How does a protein get a grip on a few greasy side chains that lie among charged and polar ones? Covering hydrocarbon is favorable, but stripping water from a neighboring glutamate or lysine has a price. That is the problem at this site on a protein-tyrosine-phosphatase from Jeotgalibacillus, and our binder is a nanobody of 113 residues.

Here is the target: MTKNYQPLLDQHIWIGGANDAVEANTNEQIDIIFDLRSENQETNTPANRVHLPITDDAAHQDESVKQAVEKVKEAVDEKKKVYFHCSGGKNRTGTLAAALLLEYKKASTVDDAVEKAKAIRPAISPKPEMIDVLRRLYPTNA

Here is the starting nanobody: DVQLQASGGGSVQAGGSLRLSCVASQNISRFPIMGWYRQVPGSQRERVALIISSLAFYAGSVEGRFTISRDNAKNSIYLQMNNLKPEDSAVYYCRATDSDSYWGQGTQVTVSS

This is the structural model for those sequences.
Amino acid sequence: MTKNYQPLLDQHIWIGGANDAVEANTNEQIDIIFDLRSENQETNTPANRVHLPITDDAAHQDESVKQAVEKVKEAVDEKKKVYFHCSGGKNRTGTLAAALLLEYKKASTVDDAVEKAKAIRPAISPKPEMIDVLRRLYPTNA
Amino acid sequence: DVQLQASGGGSVQAGGSLRLSCVASQNISRFPIMGWYRQVPGSQRERVALIISSLAFYAGSVEGRFTISRDNAKNSIYLQMNNLKPEDSAVYYCRATDSDSYWGQGTQVTVSS
Repeated sequence: MTKNYQPLLDQHIWIGGANDAVEANTNEQIDIIFDLRSENQETNTPANRVHLPITDDAAHQDESVKQAVEKVKEAVDEKKKVYFHCSGGKNRTGTLAAALLLEYKKASTVDDAVEKAKAIRPAISPKPEMIDVLRRLYPTNA
Repeated sequence: DVQLQASGGGSVQAGGSLRLSCVASQNISRFPIMGWYRQVPGSQRERVALIISSLAFYAGSVEGRFTISRDNAKNSIYLQMNNLKPEDSAVYYCRATDSDSYWGQGTQVTVSS
């Protein structure tokens, strides 16, 4: 069976789409599933699924990405395996993946981080406004 | 068999506080995932707080007002509920999860204007 989710940080972080979360959870023994979609209902969710929305709202966009990075780092610091996703694992998943590569010093610039994230998961495609978020949070391209 | 007993509910004015307790019949260290859920009549049960080991997570509607905590020595988890609002009125349930999920009996919280 071909897996449609990828490891971002071996033994700690896996990424993909919403449709791949169950497979990732089972195969990798995920401790926490972070759902990055804005729409969330806390009813009828798996016990380990946590809503961690990354928003398109310009007033809150930067903070939503920053908060998501901080929550993933907290989980990894506690030795937890995490999976994060949006719907298709392209825009918001790609944005957070690139941010984490920068945060963990696996990339030196935003462009480098996005390129490396795409090499891991070809579907990754952060929208231009998310690239702007990354440049504001990680001004290493200056 | 795992038994969970939730308590600490009651009636309070808006702006008030309550502390819910959930005591397990077994050592809670066996449960990597524990949480608090609430339900109003006619709705599905919704999660308000989750603790995975030492990491706490909250529904947006309660973040900043509610705090989940864990005391392994007392085989208990707690929910400190501050600045309560009428929309927080519900039956509150605790849940513990390992390979299976176990639910406590509900405790009623009623917040009046």

Every structure and binding outcome you will meet is computed, and none is measured. Numbering runs sequentially along each chain, with no antibody scheme.

At the start, the binder's CDR2 sets Ile52 against target Ile32, Phe57 against the strand residues Ile32, Phe34 and Val50, and Leu55 against the helical Glu74, Ala75 and Glu78. Binder Ser53 and Ser54 hydrogen-bond to target Lys80 and Glu78, respectively. Ile33 in CDR1 and Thr97 in CDR3 meet a target loop at Ala47, while framework residues Gln44 and Arg47 add polar contacts. Each variant is built on the best design so far, which we call the reference.

I52Y+L55V+T97I is a large predicted loss for binding. All three original side chains rest on the target, and the variant has no reliable bound arrangement. Tyrosine may crowd target Ile32, but we cannot separate the three replacements.

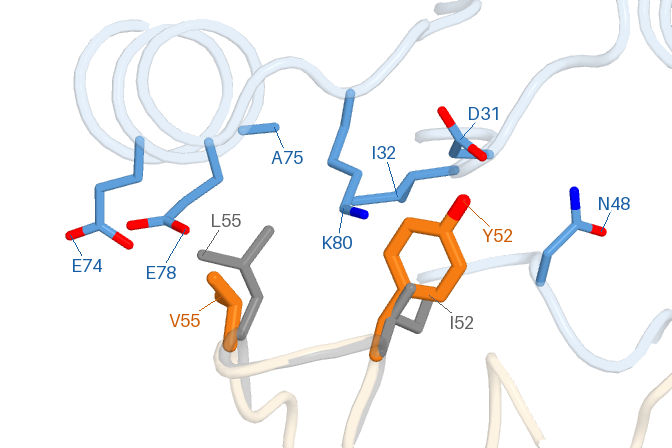
I52Y and L55V are laid onto the earlier pose near target Ile32 and Ala75, with old side chains gray, new ones orange and target residues blue. Throughout, dashed lines are the polar contacts of just the one model drawn; the text follows the consensus of the predictions, so the two can differ.

With L55P+A59G, the modelled interface is far worse than the reference's. Binder Ala59 has no steady partner, so suspicion falls on proline, which shortens the side chain facing the target helix and restricts the backbone. No dependable complex emerges to check this.

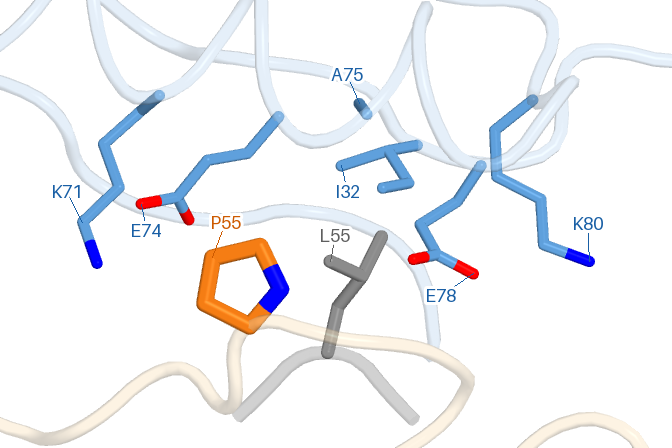
L55P is overlaid on the earlier pose beside target Glu74, Ala75 and Glu78.

It would seem that I52N+A56G+R95F leaves predicted affinity much lower. Binder Ala56 and Arg95 only graze target Lys71 and Ala47, whereas Ile52 makes a hydrophobic contact. Putting an amide there may be why the variant cannot be placed with confidence.

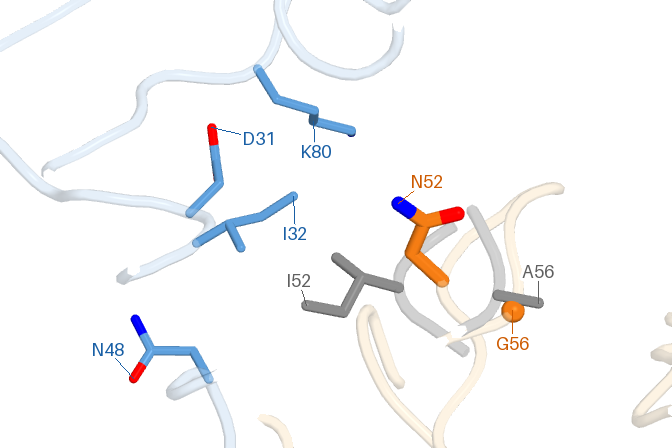
I52N and A56G are set on the earlier pose near target Asp31, Ile32 and Lys80.

For S53R+S54D+L55N, the computed binding outlook is strongly negative. The bound geometry is uncertain, but in the old one arginine would face target Lys80 and aspartate would face Glu78. Two hydrogen bonds may thus become repulsions, just as leucine's packing is removed.

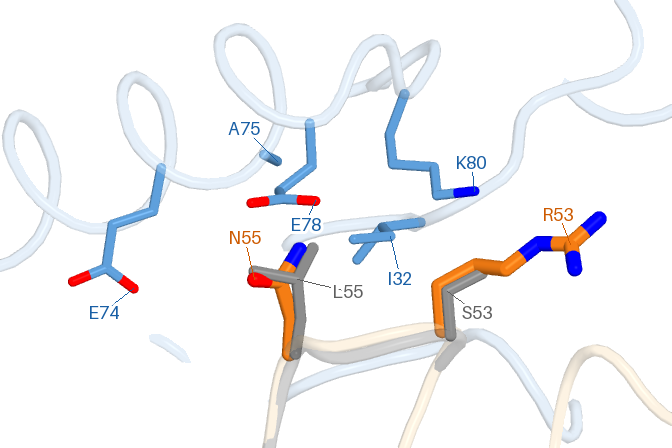
L55N and S53R are superimposed on the earlier pose by target Glu78 and Lys80.

I33S+L55R+R95Y has sharply diminished predicted affinity. Hydrocarbon that lay against the target's loop and helix gives way to a hydroxyl and a charge, and no convincing pose remains. Losing binder Leu55 is again a plausible cause.

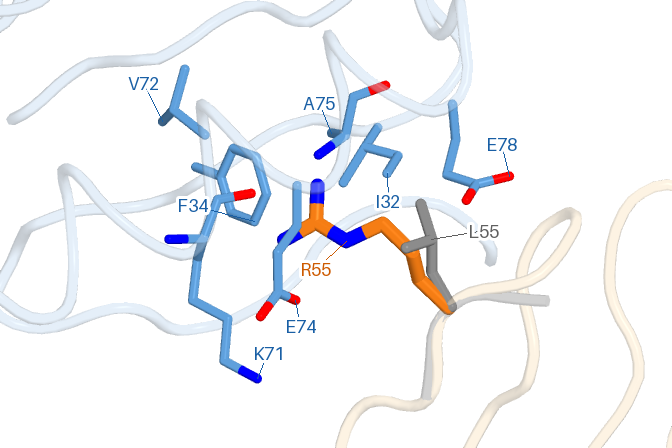
L55R is laid onto the earlier pose among target Lys71, Glu74, Ala75 and Glu78.

The S54R+R95L variant loses affinity in the prediction. Binder Arg54 forms a salt bridge with target Glu78 in place of serine's hydrogen bond. However, binder Ser53 lets go of Lys80, Thr97 stops packing against Ala47, and Leu95 has no steady contact. The new ion pair apparently does not repay those losses.

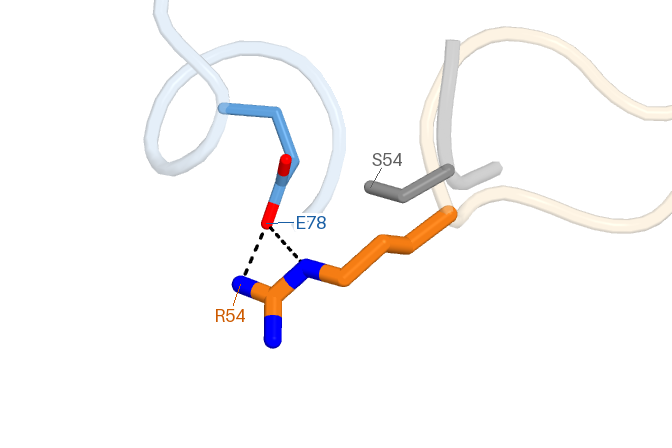
S54R is shown with target Glu78.

F57Y is a predicted gain for binding, and becomes the reference. The ring covers target Ile32, Phe34 and Val50 both before and after. Since the replacement stands alone, the added hydroxyl earns the credit, though the contacts do not tell us why.

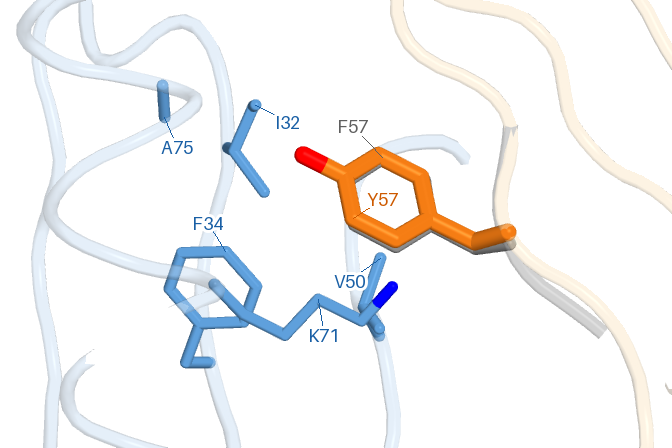
F57Y is shown with target Ile32, Phe34 and Val50.

With I33N+S53G, the modelled interface is better than the reference's, and we keep both. Binder Asn33 only brushes target Ala47 and Asn48, where isoleucine packed, and Gly53 gives up the hydrogen bond to Lys80. Lighter contact does not explain a gain. Perhaps glycine relaxes CDR2, or asparagine suits a partly wet edge.

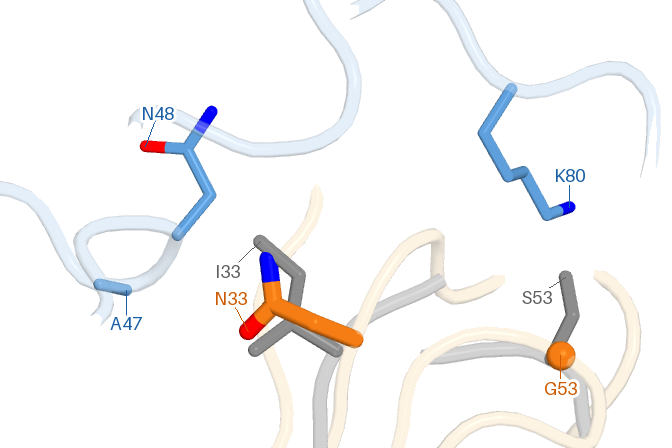
I33N and S53G appear beside target Ala47, Asn48 and Lys80.

I52R appears to leave computed affinity far lower. In the reference, binder Ile52 now lies against both Ile32 and Lys80 of the target. Arginine yields no trustworthy pose, plausibly because a long cation fits poorly between hydrocarbon and another cation.

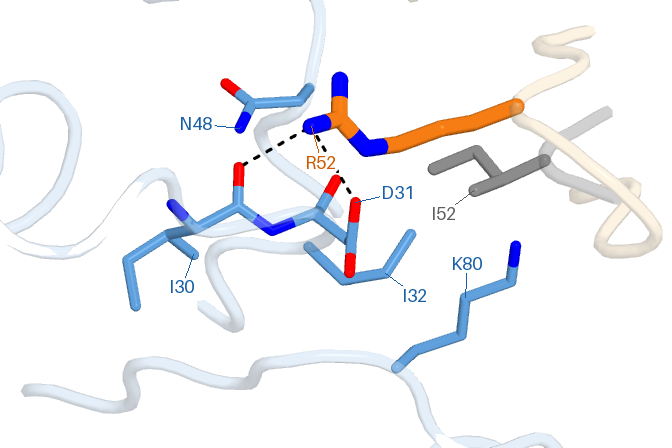
I52R is shown near target Asp31, Ile32 and Lys80.

The predicted outlook for I52L is strongly negative. Leucine still touches target Ile32 and Lys80, so the contacts offer no explanation. These isomers differ in where they branch, which suggests that shape matters here as well as hydrophobicity.

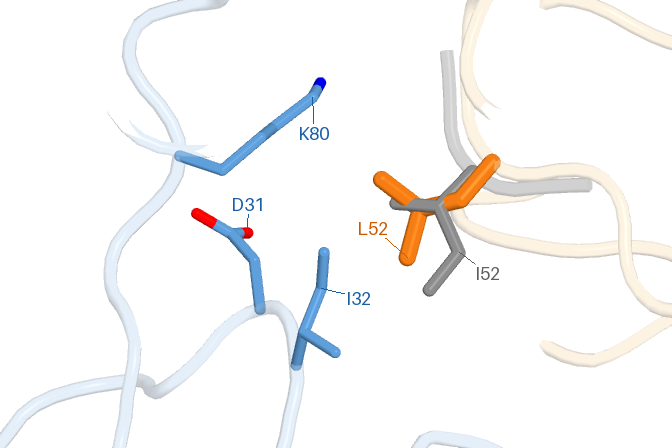
I52L appears with target Asp31, Ile32 and Lys80.

For I52V+S54K+T97N, predicted affinity is improved, and all three enter the reference. Binder Val52, beta-branched like isoleucine, keeps target Ile32 and Lys80 as partners. Binder Lys54 loses the hydrogen bond to Glu78, and Asn97 merely skims Ala47, while binder Leu50 newly packs against Asn48. The nanobody may be settling differently, but no one replacement can claim the gain.

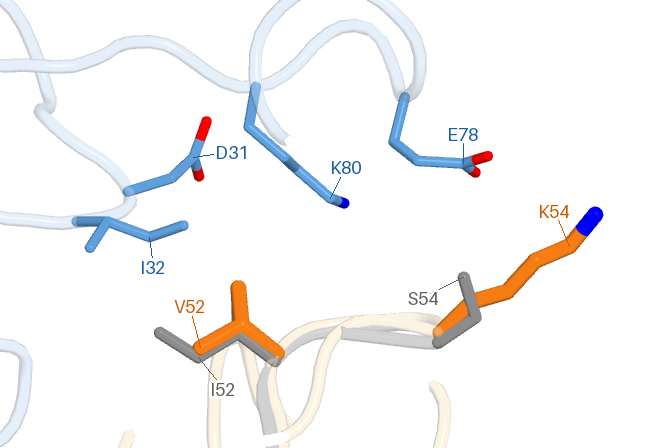
I52V and S54K are shown with target Ile32, Glu78 and Lys80.

The N33L+G53T variant is expected to lose affinity. Binder Leu33 restores packing against target Ala47 and Asn48, Thr53 hardly reaches Lys80, and Lys54 gains a salt bridge to Glu78. Meanwhile, binder Leu50 comes away from Asn48, and Val52 from Lys80. We might infer that the lost packing is worth more.

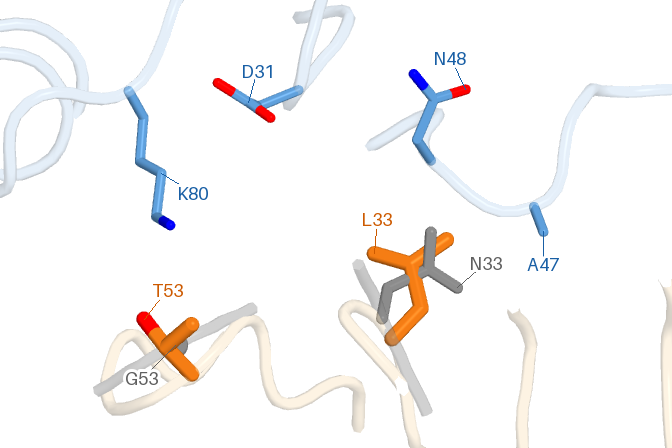
N33L and G53T appear near target Ala47, Asn48 and Lys80.

L50V+V52Y+R95W is a heavy loss for modelled binding. It shortens the side chain on target Asn48 and brings large rings to positions facing Ile32 and Ala47, leaving no credible pose. Crowding at binder position 52 would fit the earlier results, though it is not isolated here.

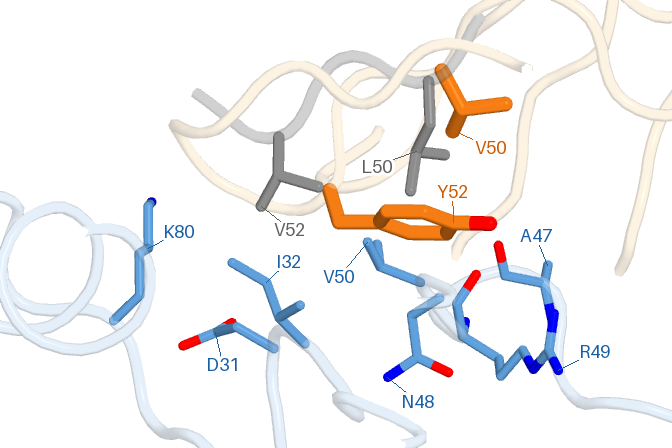
V52Y and L50V are overlaid on the earlier pose near target Ile32, Asn48 and Lys80.

With K54S+S99R+D100N, the predicted interface is about equal to that of the reference, which stays. Binder Ser54 recovers its hydrogen bond to target Glu78, and positions 99 and 100 have no steady contact before or after. In this company, the bond brings no evident benefit.

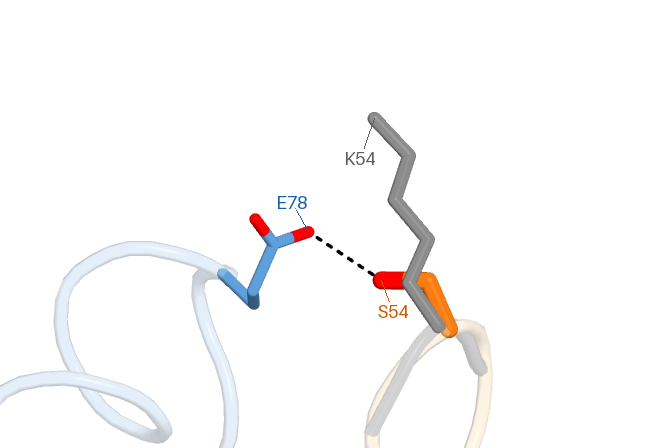
K54S is shown with target Glu78.

It would seem that L50I+N97G leaves expected affinity much lower. Binder Ile50 reaches target Val50 as well as Asn48, but Gly97 loses its light touch on Ala47. Binder Arg47 now packs against Ala47 and shifts its hydrogen bond from that residue's backbone to Pro46. This shift or a looser CDR3 could be responsible.

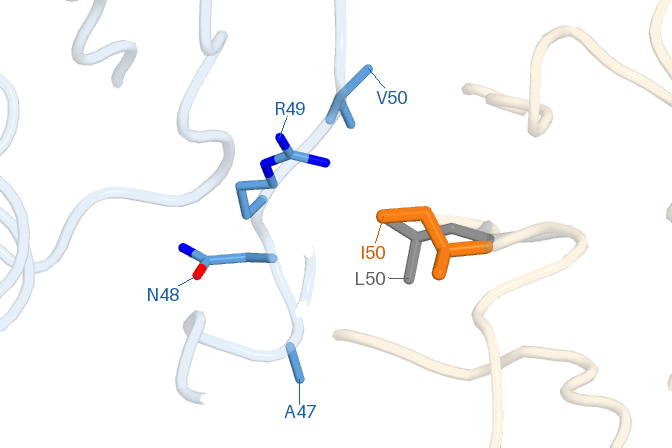
L50I appears with target Ala47, Asn48, Arg49 and Val50.

For V52D+Y57L, computed affinity is greatly diminished. Both original residues lie on target Ile32, and without them the binder finds no settled placement. A carboxylate should be costly to bury there, and leucine lacks the ring's broad face.

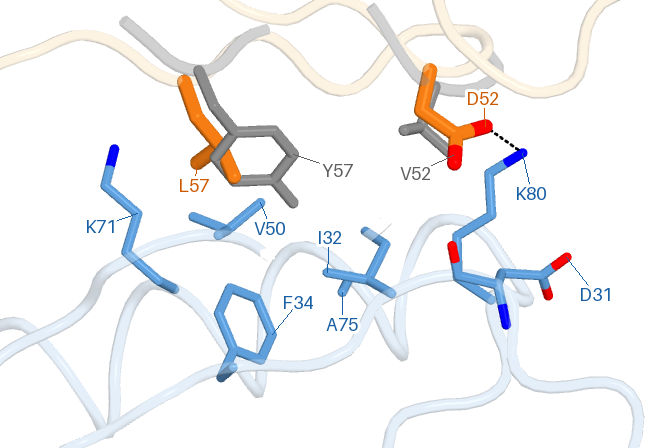
Y57L and V52D are shown near target Ile32, Phe34, Val50 and Lys80.

The Y57L variant loses a great deal of predicted affinity. Removing the ring from target Ile32, Phe34 and Val50 is enough by itself to leave the pose unreliable. Since phenylalanine and tyrosine both serve, this patch seems to need a broad aromatic surface.

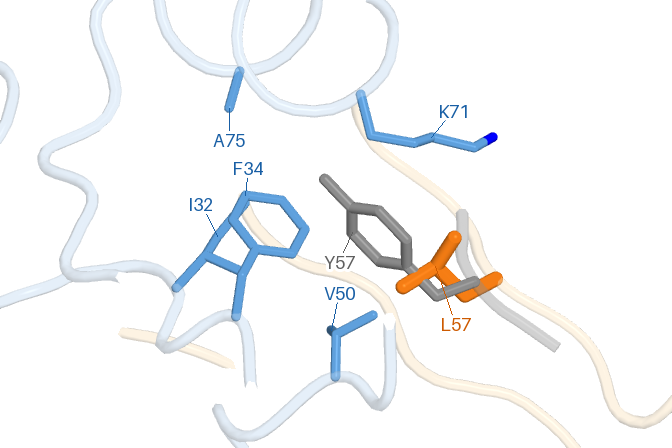
Y57L appears with target Ile32, Phe34 and Val50.

The best design overall therefore carries I33N+I52V+S53G+S54K+F57Y+T97N. It is predicted to bind far better than the start, with a confidently modelled interface.

Here is its sequence: DVQLQASGGGSVQAGGSLRLSCVASQNISRFPNMGWYRQVPGSQRERVALIVGKLAYYAGSVEGRFTISRDNAKNSIYLQMNNLKPEDSAVYYCRANDSDSYWGQGTQVTVSS

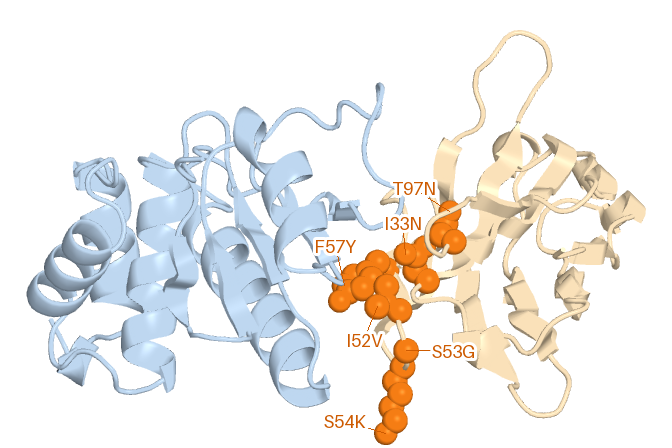
The final complex shows the target in pale blue and the binder in pale orange, with side chains that differ from the start as orange spheres.

So what does this target want? The predictions favor a hydrophobic CDR2 with well-matched shapes. They favor an aromatic ring at binder position 57, preferably tyrosine, over target Ile32, Phe34 and Val50, and valine or isoleucine at 52, against Ile32 and Lys80. They favor keeping binder Leu55 on the helix and Leu50 on target Asn48, although neither is ever replaced alone. Framework Arg47 completes the interface by bonding to the backbone of target Ala47 and Arg49.

At binder positions 33, 53, 54 and 97, the predictions accept glycine or polar residues that touch only lightly. They disfavor leucine or arginine at 52 and losing the ring at 57, and, less directly, other bulky or polar residues at 52. Nor do they reward a salt bridge to target Glu78 when it comes with lost packing elsewhere.